Interface mutations in a nanobody designed against ribonuclease P protein component 2

The target is ribonuclease P protein component 2 from a DPANN group archaeon: MNIKRKIKPLLPSLREKKRYIAFEIVSEGQIKDISAVSRQIKDNSLNFFGELGLANAGLMVVEDCWNRDAQRGIIRVNNKYMNHAKASLALISAIDGKEALVRSLGASGTLKKAKDKYMAA

The starting binder is a nanobody of 118 residues: QVQLQESGGGLVQPGGSLRLSCAASGFTVSSYTMSWVRQAPGEGREWVSSINSRSGSPYYADSVKGRFTIARDNVKNTLYLLMDSLKSDDTAVYYCARLGPRPEDNSWGQGTQVTVSS

Folding the sequences together gives this model.
Amino acid sequence: MNIKRKIKPLLPSLREKKRYIAFEIVSEGQIKDISAVSRQIKDNSLNFFGELGLANAGLMVVEDCWNRDAQRGIIRVNNKYMNHAKASLALISAIDGKEALVRSLGASGTLKKAKDKYMAA
Amino acid sequence: QVQLQESGGGLVQPGGSLRLSCAASGFTVSSYTMSWVRQAPGEGREWVSSINSRSGSPYYADSVKGRFTIARDNVKNTLYLLMDSLKSDDTAVYYCARLGPRPEDNSWGQGTQVTVSS
């Protein structure tokens, strides 16, 4: 007989509310490779936050949500770091060797809401 | 040699206005995405505004949208931040940045202090 249990909270940074920020890449040509997008976001975020700060921010690119045709994606971040995450995206000026701008479209409390609101092209 | 020099900061009352300038040398401001970033005492850096290199399209943080205007003057090779309706929360050192293809390629000025106080 199995007893259902709530998952106990771990570290405070692991228990914090998540926000899902939808972003759009603006460039002259399409950026086709989600790995290049994720790598650029990670590099700029690491530079912006440092290793400890990035771990506390909980920033993760939700690669399954990438829409190549719309040039849109989603990142997940702890709620307290939402504005910092937006700042790190805004300071990107190139992806995969192409001049690019990353703009934030908006944020939602769940992945489903972010997808429904911002990812329909 | 790339150099950025901010000026125009100072003490201003709430509701007041300031114009920050960022004089650039060693490159053409219209050839790069340029940004304003601020840092209040004891806080991390906060992005304020950017102007895209090719399109010249401006972008703003939600906290300053409608109050601040980023602009560039290609003749004087200077980036501006026009700040209106200033609040105490706008108190910070304001930095001008030229963005490069990687974050380590970014160039920063030394900053100019803006203080909004009665």
């Amino acid at each position: 007989m199995n007893i259902k249990r709530k998952i106990k909270p771990l570290l405070p940074s692991l228990r914090e509310k998540k926000r899902y920020i939808a972003f759009e890449i603006v460039s002259e040509g399409q950026i086709k490779d989600i790995s290049a997008v994720s790598r650029q976001i990670k590099d700029n975020s690491l530079n912006f936050f440092g290793e400890l700060g990035l771990a506390n921010a909980g920033l993760m690119v939700v690669e399954d949500c990438w829409n190549r045709d719309a040039q849109r994606g989603i990142i997940r971040v702890n709620n307290k770091y939402m504005n910092h995450a937006k700042a790190s995206l805004a300071l990107i000026s190139a992806i995969d060797g192409k001049e690019a701008l990353v703009r934030s479209l908006g944020a939602s409390g769940t992945l489903k809401k972010a997808k429904d609101k911002y990812m329909a092209a | 040699q790339v150099q950025l020099q901010e000026s125009g900061g100072g003490l201003v009352q709430p509701g007041g206005s300031l114009r920050l300038s960022c004089a650039a040398s060693g490159f053409t401001v219209s050839s790069y995405t340029m940004s304003w970033v601020r840092q209040a005492p004891g806080e991390g850096r906060e992005w304020v505004s950017s102007i895209n290199s090719r399109s010249g399209s401006p972008y703003y943080a939600d906290s300053v949208k409608g109050r601040f205007t980023i602009a560039r003057d290609n003749v004087k090779n200077t980036l501006y931040l026009l700040m209106d309706s200033l609040k105490s929360d706008d108190t910070a050192v304001y930095y001008c940045a030229r963005l490069g293809p990687r974050p380590e390629d970014n160039s920063w000025g030394q900053g100019t202090q803006v203080t909004v106080s009665s």

Residues are numbered sequentially along each chain, not by an antibody scheme. At the starting site, binder framework residues R45 and W47 rest against target helices, at F48 and at A87 and A90 respectively. CDR2 meets target E28, E99, L101 and R103, while CDR3 meets target N44, N47, L91 and S93.

All structures and effects described here are computed predictions, plausible but untested by experiment. Each mutant is made from, and compared with, the parent sequence, meaning the best design up to that point.

The first mutant combines R to P at position 54 in CDR2 with L to Q at position 99 in CDR3. Binder R54 forms salt bridges with target E28 and E99, and binder L99 lies against target L91. The pair is predicted to impair binding. No reliable pose emerges, but removing a complementary charge and making a hydrophobic contact polar could both contribute.

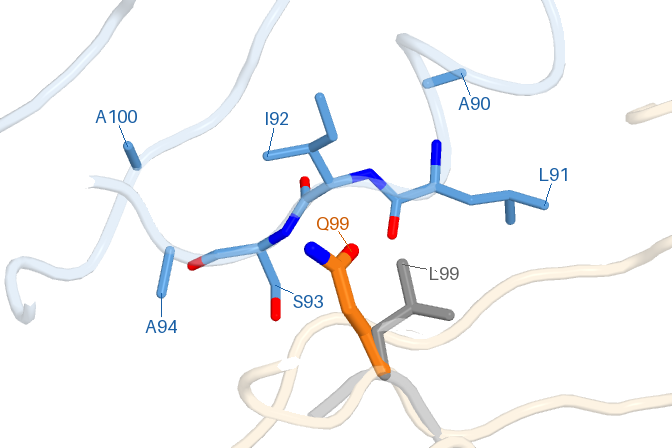
L to Q at position 99, overlaid on the parent pose, with the old side chain gray, the new one orange and target residues, including L91 and S93, blue. The close-ups each come from a single predicted structure, whose polar contacts are dashed; the text follows the consensus of the predictions, so the two can differ.

Two CDR3 mutations follow, G to Y at position 100 and P to S at position 103. The glycine backbone hydrogen-bonds to target S93, and the proline touches target N44 and N47. This mutant is inferior by the score. Its placement is uncertain, though replacing either glycine or proline may alter the shape of the loop.

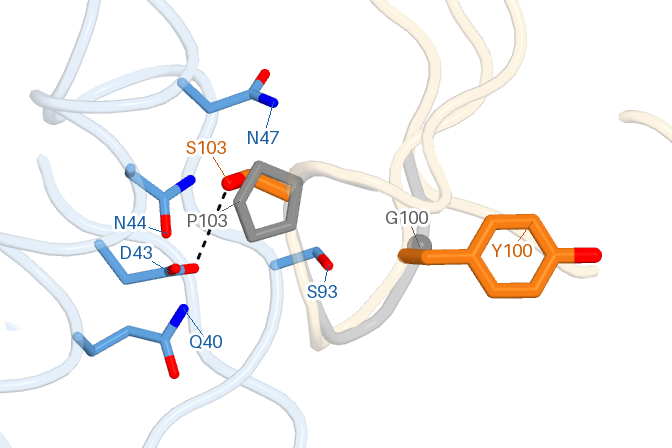
G to Y at position 100 and P to S at position 103, near target N44, N47 and S93.

In CDR2, S to G at position 53 is paired with Y to Q at position 59. The serine hydrogen-bonds to target E99, and the tyrosine covers target L101 and R103. The modelled interaction gets weaker. New contacts cannot be assigned, but the loss of the serine hydroxyl or the aromatic ring is a plausible cause.

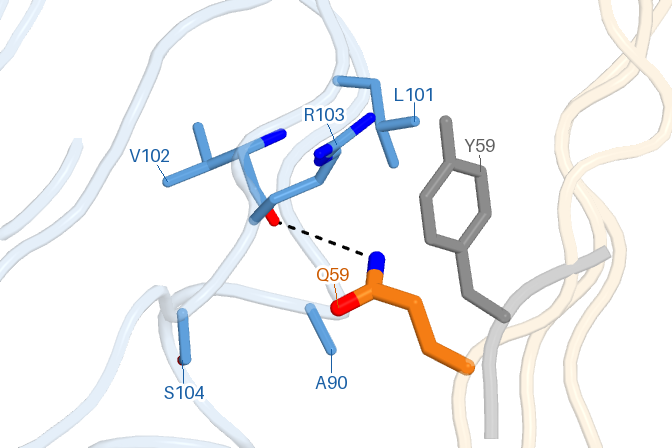
Y to Q at position 59, beside target L101 and R103.

The next mutant carries S to R at position 53 and P to R at position 103, replacing the residues that contact target E99 and target N44 and N47, respectively. It is predicted to bind more weakly. Although target E99 and D43 offer negative charge nearby, the model settles on no arrangement that shows the arginines using it.

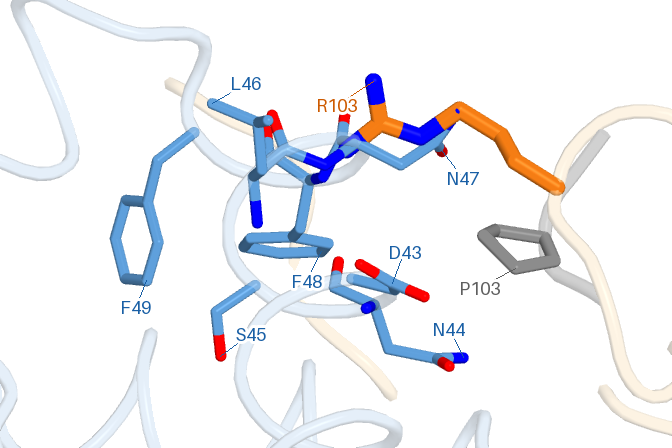
P to R at position 103, overlaid on the parent pose near target D43, N44 and N47.

N to S at position 52 comes with P to G at position 103. The CDR2 asparagine only grazes target L101, whereas the proline sits against target N44 and N47. By the score, the result is inferior. The bound geometry is unresolved, and one possibility is that glycine loosens CDR3 while giving up the surface of the proline ring.

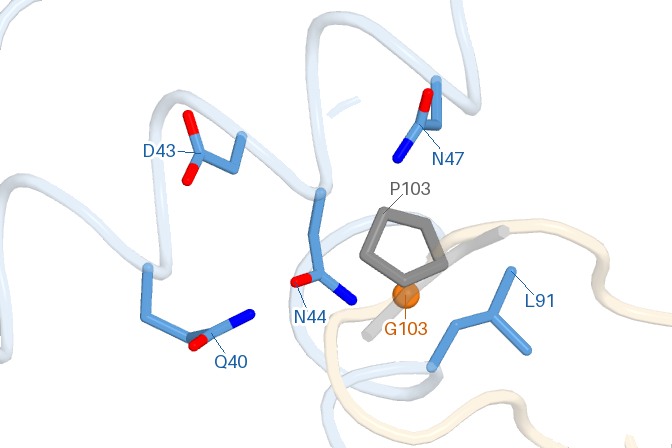
P to G at position 103, with target N44 and N47.

Another mutant joins Y to D at position 59, which contacts target L101 and R103, with L to F at position 99, which contacts target L91. Together they are predicted to impair binding. There is no dependable structure, but aspartate is a poor partner for leucine, and phenylalanine may not fit the space that binder L99 fills.

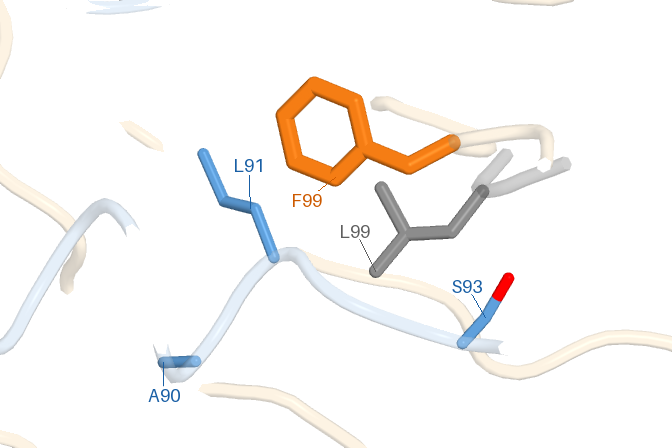
L to F at position 99, overlaid on the parent pose beside target A90, L91 and S93.

P to M at position 101 changes a CDR3 residue that has only marginal contact with target Q40, S93 and A94. The mutant is predicted to bind more tightly and becomes the parent sequence. The methionine lies against target A94 and G97. Its long, flexible side chain probably reaches a loop surface that these small residues leave open and proline cannot cover.

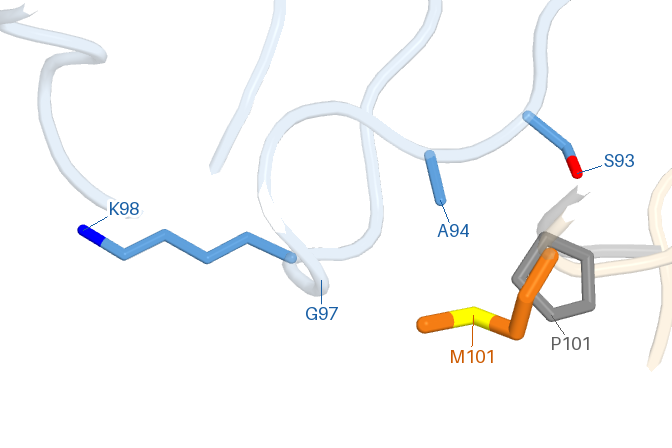
P to M at position 101, beside target A94 and G97.

S to W at position 35 replaces a CDR1 residue that just brushes target L91. The modelled interaction gets much weaker. The binder can no longer be placed with confidence, possibly because an indole ring is too large for this position.

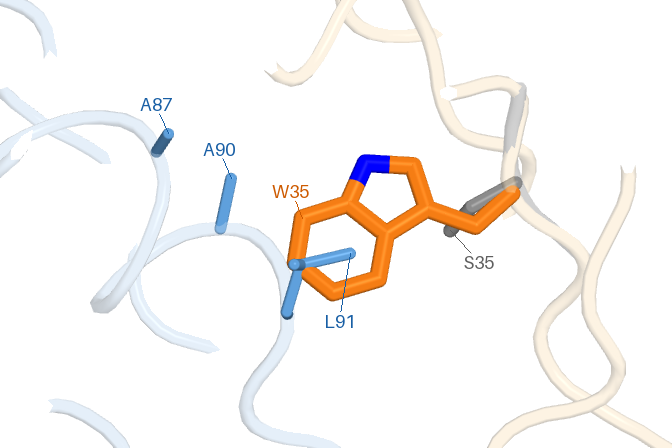
S to W at position 35, overlaid on the parent pose near target A87, A90 and L91.

T to H at position 33 is tested with P to L at position 103. The CDR1 threonine scarcely reaches target S93, and the proline meets target N44 and N47. This combination is inferior by the score. It gives no trustworthy pose, and the effects of the two mutations cannot be separated here.

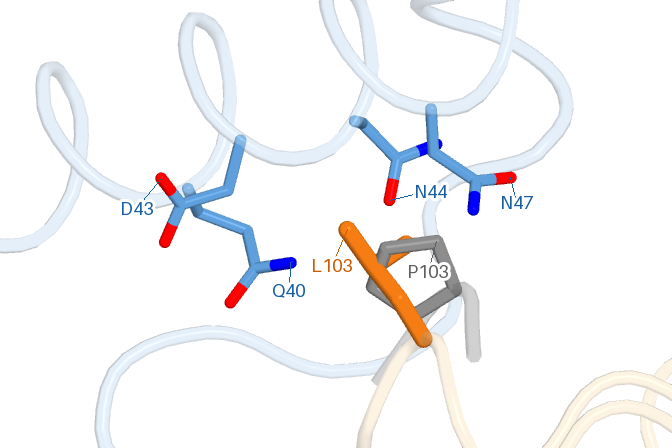
P to L at position 103, near target D43, N44 and N47.

L to V at position 99 alters a side chain that touches both target L91 and S93 in the current parent sequence. This single mutation is predicted to impair binding severely. The contacts are undetermined, but valine is shorter and branches closer to the backbone, which suggests that the position needs the shape of leucine as well as its hydrophobicity.

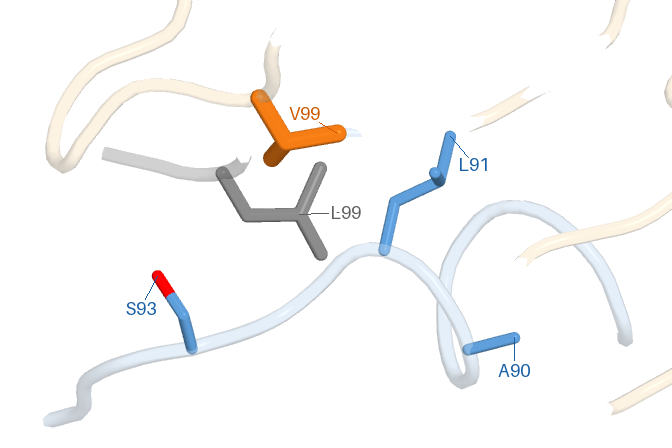
L to V at position 99, with target A90, L91 and S93.

L to Y at position 99 and G to P at position 100 change adjacent residues, the first resting on target L91 and S93 and the second bonding to S93 through its backbone. The mutant is predicted to bind far more weakly. No clear binding mode is found. Tyrosine may be too bulky, while proline restricts the backbone and has no amide hydrogen to donate.

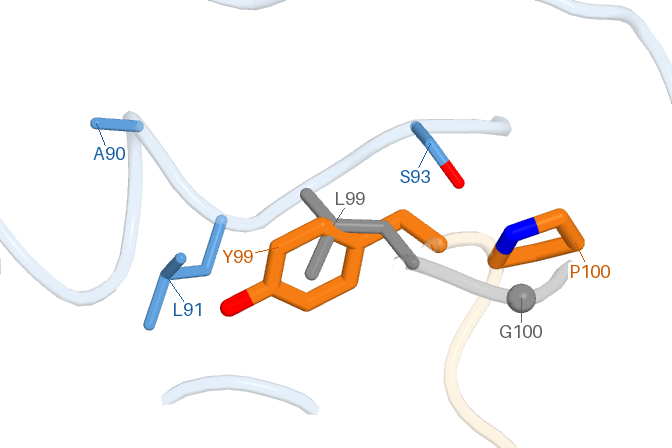
L to Y at position 99 and G to P at position 100, overlaid on the parent pose near target L91 and S93.

G to Y at position 100 is next combined with M to W at position 101. The glycine bonds to target S93, and the methionine covers target A94 and G97. The score places this mutant as far inferior. Its pose is unreliable, but two large aromatic residues could crowd the target loop.

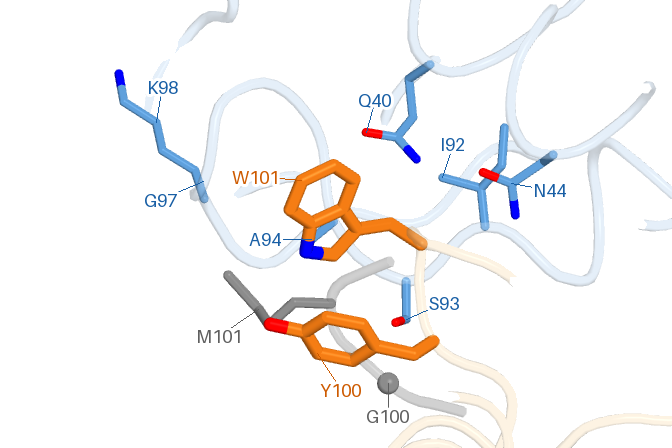
G to Y at position 100 and M to W at position 101, near target S93, A94 and G97.

T to H at position 33 returns, now with N to M at position 52. The old residues make only glancing contact with target S93 and L101, respectively. The modelled interaction gets much stronger, and both mutations enter the parent sequence. The histidine rests on target S93 and L101, the methionine rests on target E99 and A100, and binder S53 gains a backbone hydrogen bond to target E99. The larger side chains appear to fill a loosely packed region, although neither can be credited alone. The contrast with the earlier H33 mutant suggests that replacing binder P103 was costly there, or that histidine needs the methionine.

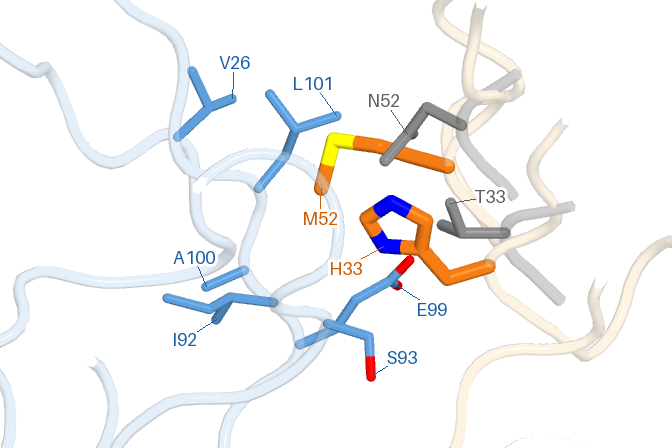
T to H at position 33 and N to M at position 52, with target S93, E99, A100 and L101.

S to V at position 50 accompanies M to L at position 101. The CDR2 serine lightly touches target A90 and L101, and the methionine lies on target A94 and G97. Binding is predicted to be greatly impaired. The valine packs against target L101, and binder H33 gains contacts with target E99 and A100, but the new leucine only skims target Q40, S93 and A94. Binder M52 also loses its packing, and binder S53 its backbone bond. These losses probably outweigh the gains.

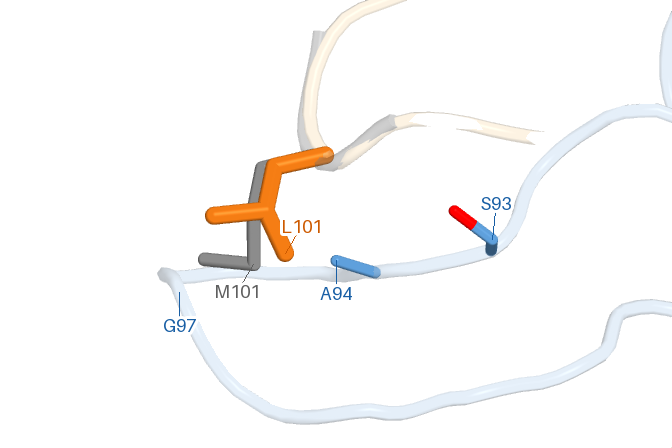
M to L at position 101, beside target S93, A94 and G97.

Y to F at position 59 is paired with L to H at position 99. Here the tyrosine contacts target L101, and the leucine contacts target L91 and S93. The mutant is far inferior by the score. Both new residues keep those contacts, while phenylalanine adds target R103 and histidine hydrogen-bonds to the backbone of target L91 and I92. Binder H33, P103 and W108 gain contacts too, whereas binder M52 loses its packing and S53 its backbone bond. The contacts do not readily explain so large a decline, though burying a polar ring may be costly.

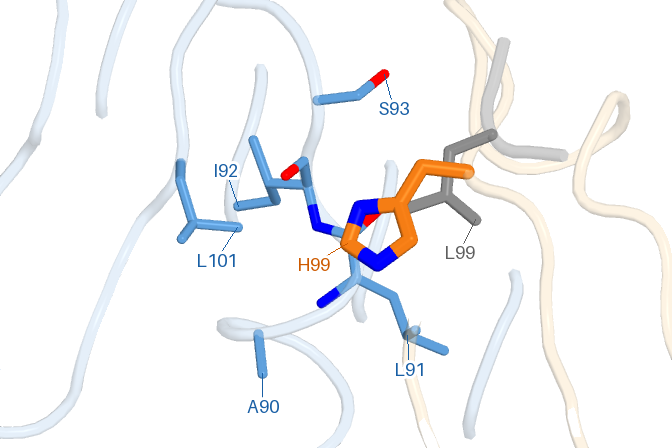
L to H at position 99, with target L91, I92 and S93.

L to H at position 99 is also tested with G to L at position 100, replacing the leucine on target L91 and S93 and the glycine bonded to S93. The modelled interaction becomes far weaker. Without a credible pose, added polarity at the first position and added bulk at the second remain only candidate causes.

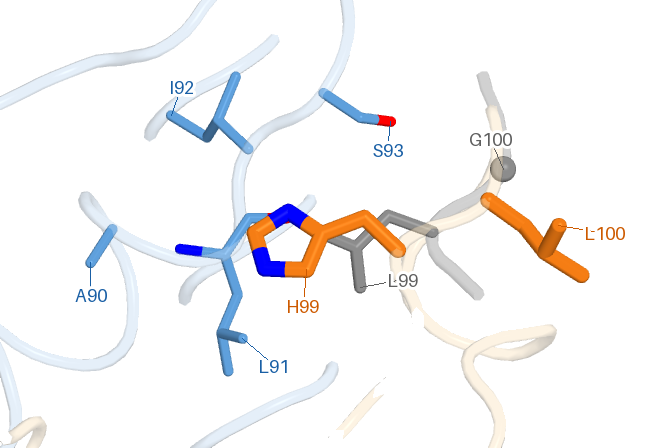
L to H at position 99 and G to L at position 100, near target L91 and S93.

P to K at position 103 changes only the residue that meets target N44 and N47. This mutant is predicted to bind much more weakly. Lysine keeps the contact with target N47 but loses N44. The compact proline ring probably both fits the helix surface and steadies CDR3, consistent with the decline in each earlier mutant that replaces it.

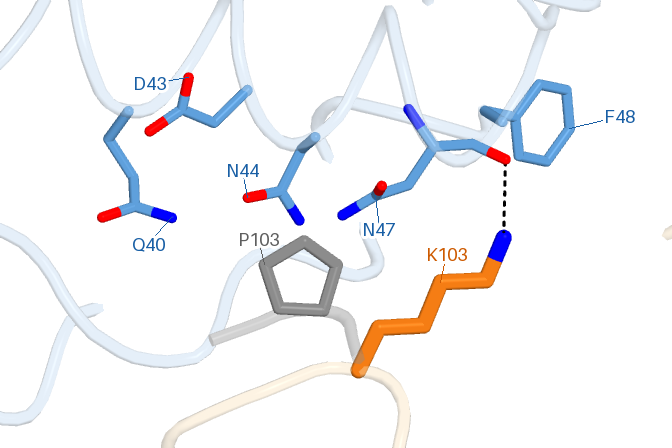
P to K at position 103, beside target N44 and N47.

R to Y at position 54 is combined with G to A at position 100. In the parent sequence, the arginine forms a salt bridge with target E28 and the glycine backbone bonds to target S93. The pair is predicted to improve binding and is retained. The tyrosine lies against target S27 and E28, hydrogen-bonds to the S27 backbone, and bonds through its own backbone to target E99. The alanine preserves the bond to target S93. Binder M101 gains a backbone bond to target Q40, while binder S53 loses its side-chain bond to target E99. Aromatic packing may be worth more than an exposed salt bridge, and alanine may stiffen CDR3 without crowding it, but their contributions are not separated.

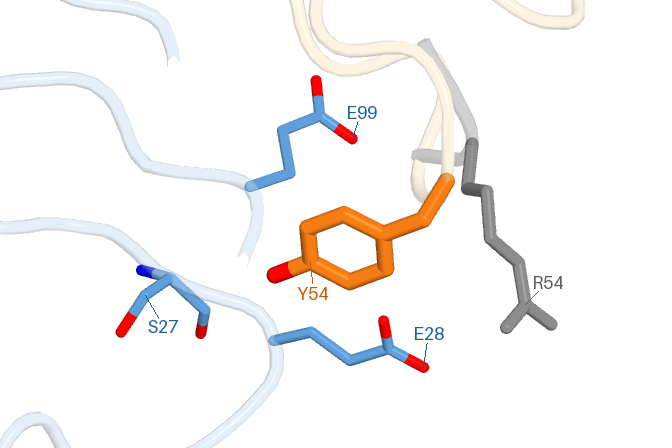
R to Y at position 54, with target S27, E28 and E99.

This mutant is the best design overall and is far superior to the start by the score. It carries H33, M52, Y54, A100 and M101 in place of the starting residues: QVQLQESGGGLVQPGGSLRLSCAASGFTVSSYHMSWVRQAPGEGREWVSSIMSYSGSPYYADSVKGRFTIARDNVKNTLYLLMDSLKSDDTAVYYCARLAMRPEDNSWGQGTQVTVSS

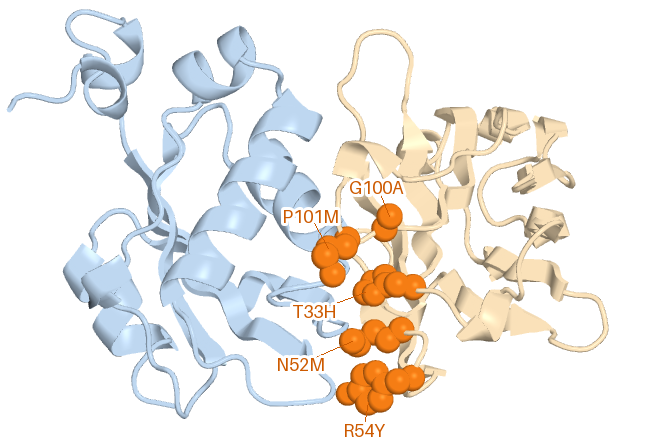
The final complex, with the target pale blue, the binder pale orange and the side chains that differ from the start shown as orange spheres.

Against this target, the predictions favor a CDR3 with leucine at position 99 on target L91 and S93, methionine at 101 reaching target A94 and G97, and proline at 103 on target N44 and N47. Single mutations support each of these choices. Paired mutations suggest a small residue, glycine or alanine, at binder position 100, keeping the backbone bond to target S93.

Around target V26 to E28 and E99 to L101, the predictions favor sizeable side chains that pack and, where they can, hydrogen-bond: binder H33 together with M52, and tyrosines at 54 and 59, although none is tested alone. Binder framework residues V37, R45 and W47, which are never varied, complete the interface on target L91, F48, A87 and A90. The predictions argue against tryptophan at binder position 35, shorter, polar or aromatic replacements at 99, bulk or proline at 100, and loss of the proline at 103. Extra hydrogen bonds or a nearby opposite charge do not by themselves ensure a stronger modelled interaction.